The target is an MmyB-like transcription regulator ligand binding domain-containing protein, possibly just one domain of it: MRPRPFPDDLVQAQQEWSHTYHRLAHRPDRTELRRRLNQLSTAVLFHPYWQEHGRTPAAWWELRSLGRGERSWR

The starting binder is a nanobody: DVQLQASGGGSVQAGGSLRLSCVASQNISRFFEVGWYRQVPGSQRERVALIIDDITAYAGSVEGRFTISRDNAKNSIYLQMNNLKPEDSAVYYCRAYSDYGYWGQGTQVTVSS

In silico complex, binder last:
Amino acid sequence: MRPRPFPDDLVQAQQEWSHTYHRLAHRPDRTELRRRLNQLSTAVLFHPYWQEHGRTPAAWWELRSLGRGERSWR
Amino acid sequence: DVQLQASGGGSVQAGGSLRLSCVASQNISRFFEVGWYRQVPGSQRERVALIIDDITAYAGSVEGRFTISRDNAKNSIYLQMNNLKPEDSAVYYCRAYSDYGYWGQGTQVTVSS
């Protein structure tokens, strides 16, 4: 159970990952975007939240949806 | 039950390369998370590389040198290891997870300087 869905830093990392991914798709020659995407992938996948709460498919897809959305989730 | 068979380990000089393979007894597309871990005697098993969905992540010590991939058609998970260092010596285990986690038997990697 999660009264708040995720820690703020995890949500921010996922949102930045999604933004960086979109930018890299537009500018695939930008090595700094590729490097940043790799850093963000590690921050998301290895985040301590998962060790404390488990990484279920449902929780994973919920986080992913926040990274895609430009609107508030609720 | 799911069985995972890891292979491709061996001895190599520092700077060398190895490619590990892990073949699953069931279609690996059903697994939410796949990855490689490694263990040195006397230490805990540590994460090396993960694939979750279409996102990959690596331990900092292997970033830029190792590449994880999956091939659903061959029911396999791979770890390409380049520029190997003596510190990479360990038993490497593949893992697949959905509602339960399955481990391979492990394959020894030994890197000599």

The site is mostly helical. The target's W17, L45, F46, P57, W60 and W61 offer nonpolar surface, with S41 and T42 alongside and positive charges at R55 and R64. The nanobody, numbered sequentially along its chain, meets it mainly through CDR2, helped by CDR1 and the framework. All structures and binding effects here are computed, not measured.

What does I52V do in the binder's CDR2? It is predicted to bind better, and becomes the best design so far. Valine keeps isoleucine's contacts with the target's L45, R55 and W60, while the binder's A57 now reaches target S41. Losing one carbon may let the loop settle more comfortably.

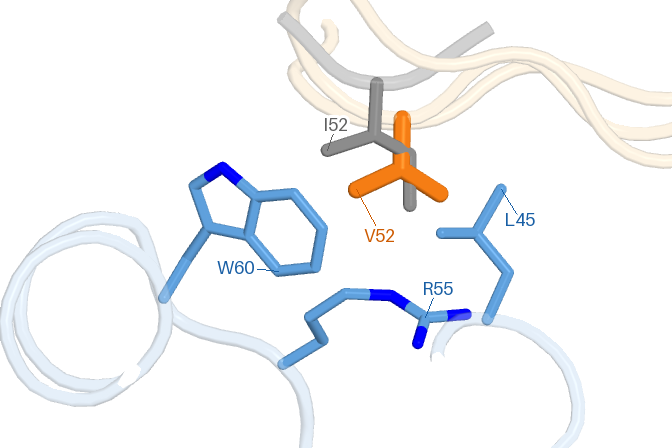
I52V beside the target's L45, R55 and W60, with the old side chain gray, the new one orange and target residues blue. Only one of the repeated predictions is pictured each time, with dashes for its possible hydrogen bonds; a bond that most other predictions lack is treated as absent in the text.

How about V52F at the same spot? It is predicted to bind much worse, with no reliable placement of the binder. The space among the target's L45, R55 and W60 takes valine or isoleucine, but probably cannot hold an aromatic ring.

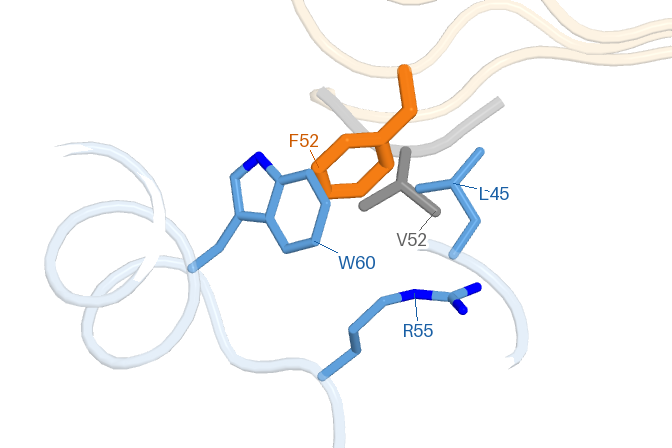
V52F with the target's L45, R55 and W60.

What comes of L50F+I55V+A57S+Y97R? The predicted effect is negative. The binder's F50 still lies against target F46, and R97 gains a hydrogen bond to the backbone of target R55. However, V55 no longer reaches target R64, and S57 hydrogen-bonds to target T42 but leaves F46. Binder Y58 also loses its backbone bond to T42. The new bonds may not repay these losses, though no single substitution can be blamed.

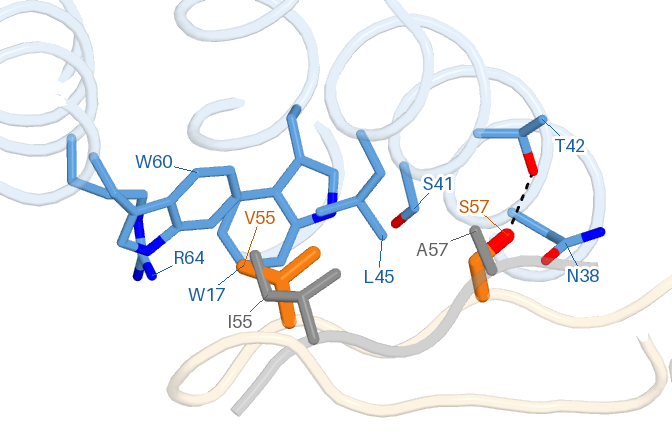
I55V and A57S, with target residues including W17, T42, L45 and R64.

How does Y58S fare? It is computed to be favorable and is carried forward. This CDR2 residue hydrogen-bonds to target T42 through its backbone, so the bond survives removal of the ring. Nearby, the binder's D53 gains contact with target W61, and its A59 with target F46. The smaller side chain may help by letting its neighbors move in.

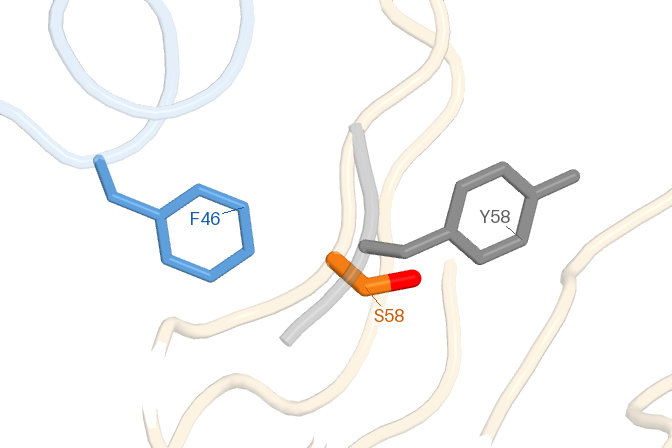
Y58S with the target's F46.

And Y100S, over in CDR3? The predicted effect is about neutral, and Y100 stays. Neither side chain makes lasting contact with the target, which probably explains the indifference.

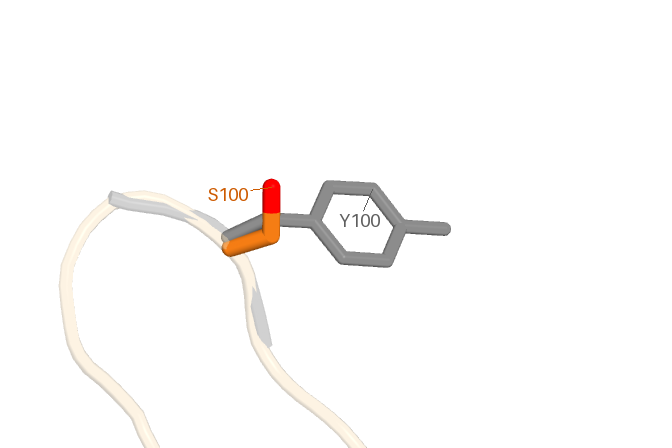
Y100S, with no target residue close enough to draw.

What happens with E33W in CDR1? It is inferior by the score. The binder's glutamate forms a salt bridge with target R55. Tryptophan instead rests against that arginine and hydrogen-bonds to its backbone, while binder F32 picks up target T56. These gains apparently do not make up for the lost charge pair.

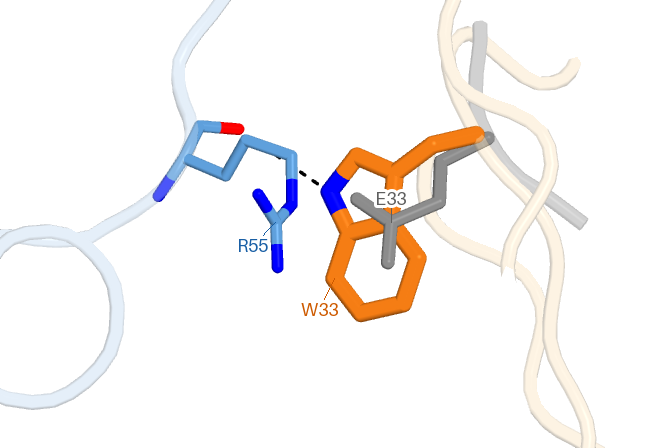
E33W with the target's R55.

Where does V34L+D53Y+T56A+Y97L lead? This variant is predicted to bind better and becomes the best design so far. At binder position 53, aspartate's salt bridge to target R64 and hydrogen bond to W60 give way to a tyrosine lying against P57, W60 and W61. Binder F32 trades target W60 for T56. The binder's residues 56 and 97 only graze the target before and after, and 34 has no stable contact. An aromatic ring suits a proline and tryptophan surface, making Y53 a plausible contributor, but the four substitutions share the credit.

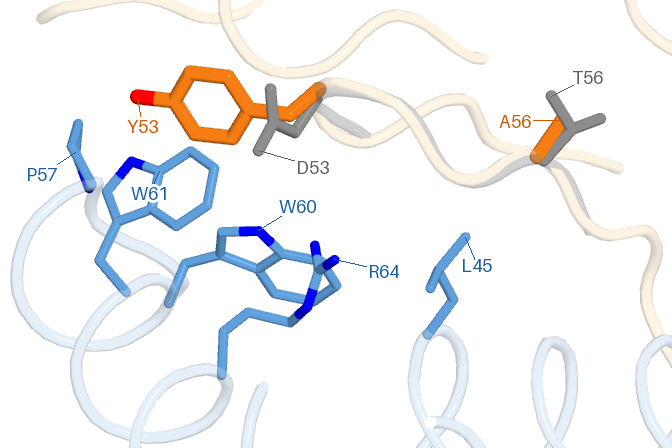
D53Y and T56A with the target's L45, P57, W60, W61 and R64.

What about E33Q+V52D+A57L+S58M? It is computed to be strongly unfavorable, and its binding mode is uncertain. The variant removes the charge that pairs with target R55, puts a carboxylate beside target L45 and W60, and enlarges two small CDR2 residues near target T42. Any of these could contribute.

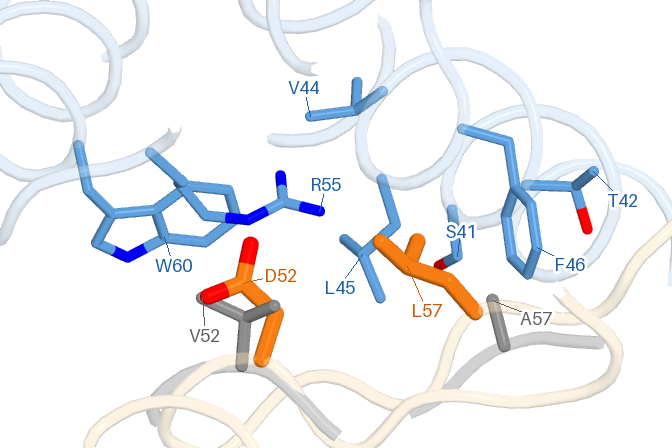
A57L and V52D laid onto the earlier design's pose, with target residues including T42, L45, R55 and W60.

What is the effect of F32G+V52G+I55T+S58V? The variant is predicted to bind much worse, and no dependable complex emerges. The glycines remove binder side chains that cover the target's P57, L45 and W60, while threonine brings a hydroxyl to the nonpolar patch at target W17. Lost hydrophobic packing is a likely explanation.

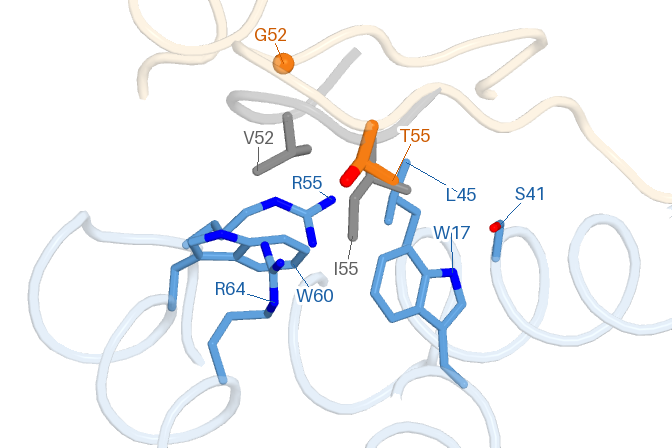
I55T and V52G laid onto the earlier design's pose, with target residues including W17, L45 and W60.

How does the site respond to F32W+L50K+Y53K+L97W? The predicted effect is strongly negative, with the binder's position unresolved. Lysines replace residues that sit against target L45 and F46, and against P57, W60 and W61. Burying positive charge near the target's arginines could be costly, though the two new tryptophans might also crowd the area around R55.

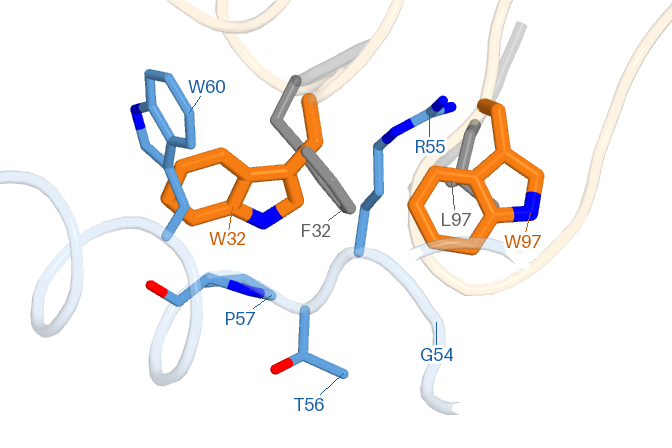
F32W and L97W with the target's G54, R55, T56, P57 and W60.

What does F32I+V52F+I55D+A59D bring? It is far inferior by the score and has no trustworthy pose. It includes V52F, already strongly unfavorable alone in an earlier design. The aspartates also replace nonpolar contacts with the target's W17, L45, W60 and F46, but their own cost cannot be separated out.

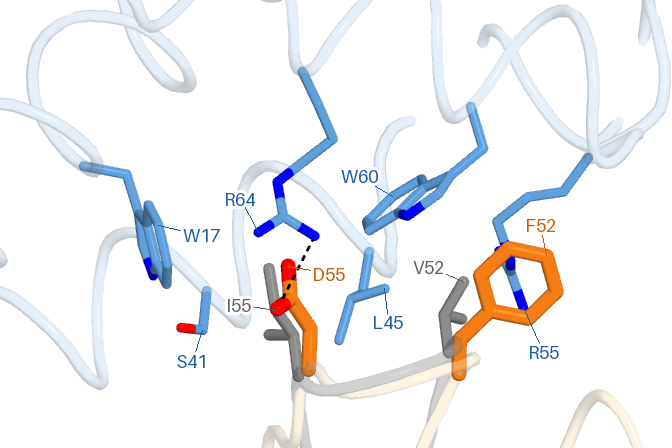
I55D and V52F, with target residues including W17, L45, R55 and W60.

What if the only substitution is Y53I? It is predicted to bind worse. Tyrosine spans the target's P57, W60 and W61, whereas isoleucine keeps just W61, although binder F32 regains W60. This suggests that being hydrophobic is not enough here, and that the ring's breadth matters.

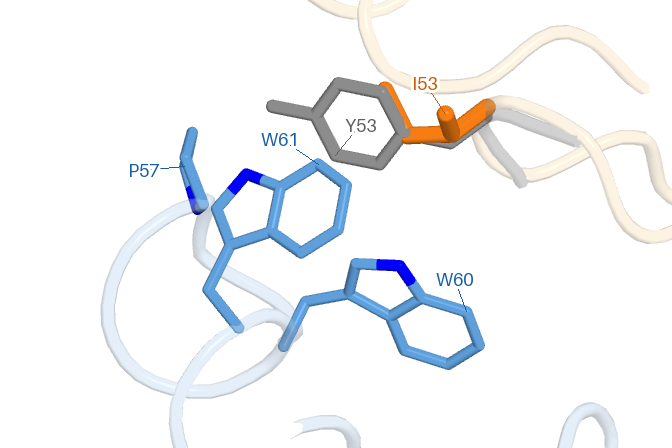
Y53I with the target's P57, W60 and W61.

How does L50W turn out? It is computed to be strongly unfavorable, with no convincing docked arrangement. The binder's leucine fits against target L45 and F46, where tryptophan is probably too large. Phenylalanine did keep a pose in an earlier combination, so some extra bulk can fit.

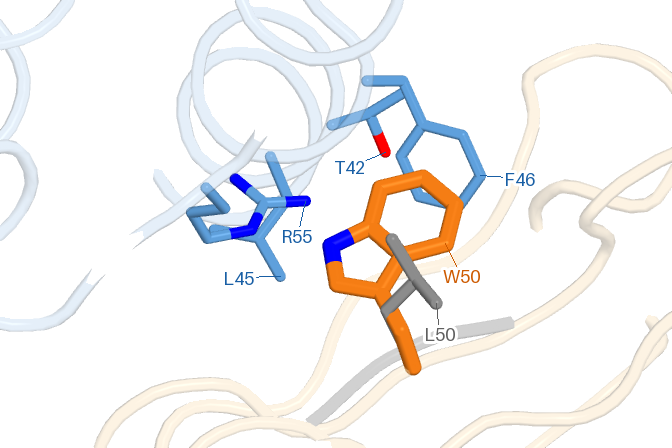
L50W laid onto the earlier design's pose, with the target's T42, L45, F46 and R55.

And E33Y? The predicted effect is negative. Tyrosine lies against target R55 but cannot form glutamate's salt bridge. Together with E33W, this suggests that the arginine is better met by an opposite charge than by a ring.

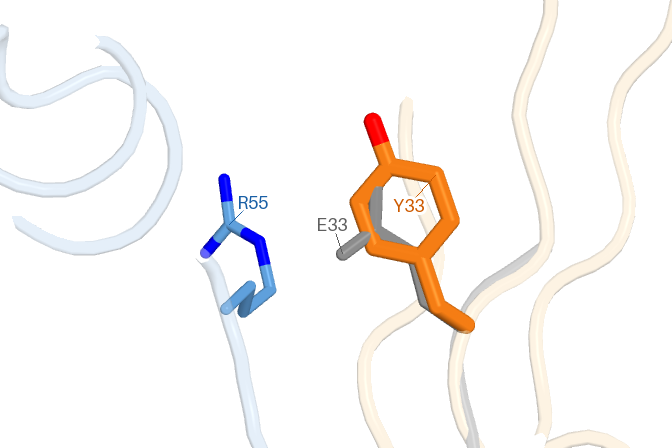
E33Y with the target's R55.

What follows from F32M+V52D+I55F+S58A? It is predicted to bind much worse, and the model cannot place it with confidence. Aspartate again replaces the binder valine next to target L45 and W60, and phenylalanine adds bulk by target W17. Methionine also removes the ring lying on target P57. Buried charge or crowding could be responsible, but neither is tested alone.

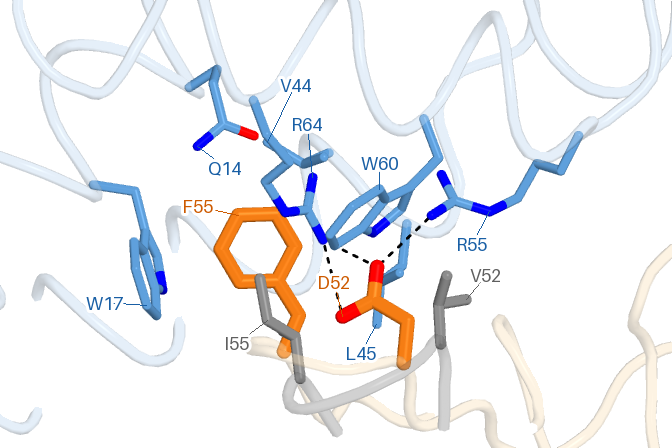
I55F and V52D, with target residues including W17, L45, R55 and W60.

What does L50F+Y53E+A57E+S58G do? The predicted effect is strongly negative, again without a reliable pose. Glutamates replace the binder's ring on target W60 and W61 and its small alanine against S41, T42 and L45. Aspartate is tolerated at 53 in earlier designs, so charge there is an incomplete explanation. Crowding at 50 and 57, or a backbone loosened by glycine, may matter too.

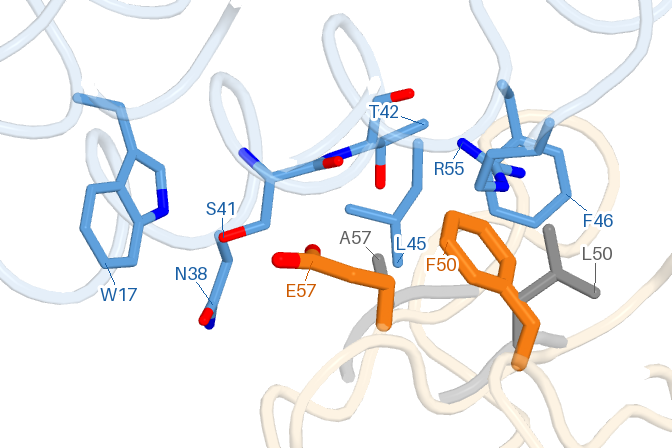
A57E and L50F laid onto the earlier design's pose, with target residues including S41, T42, L45 and F46.

The best design overall is I52V+Y58S+V34L+D53Y+T56A+Y97L. It is predicted to bind much better than the starting nanobody, with a confidently modelled interface: DVQLQASGGGSVQAGGSLRLSCVASQNISRFFELGWYRQVPGSQRERVALIVYDIAASAGSVEGRFTISRDNAKNSIYLQMNNLKPEDSAVYYCRALSDYGYWGQGTQVTVSS

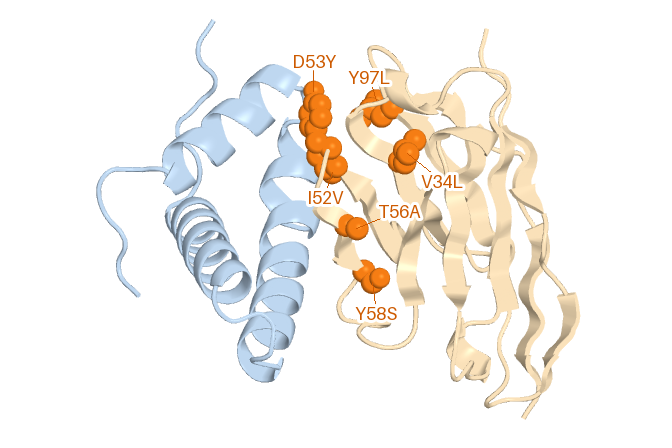
The final complex, with the target pale blue, the binder pale orange and side chains that differ from the start as orange spheres.

For this target, the predictions favor a closely fitted, largely nonpolar CDR2. Binder position 52 does best with a small valine against target L45, R55 and W60, and position 53 with a broad tyrosine across P57, W60 and W61. The binder's L50, I55, A57 and A59 cover the rest of the patch formed by target W17, L45 and F46. Serine is preferred to tyrosine at binder position 58, whose backbone bonds to target T42.

Around that core, binder F32 covers target R55, T56 and P57, and framework R47 contacts target F46 and Q51, despite lying near the like-charged R55. Acidic residues meet the target's arginines: E33 pairs with R55 and, in the final model, D54 with R64.

The predictions argue against tryptophan at binder position 50, phenylalanine at 52, isoleucine at 53 and aromatic replacements for E33. Less certainly, because the evidence comes from combined substitutions, they also disfavor hollowing out the nonpolar core or placing charges at 50, 52, 55 and 57.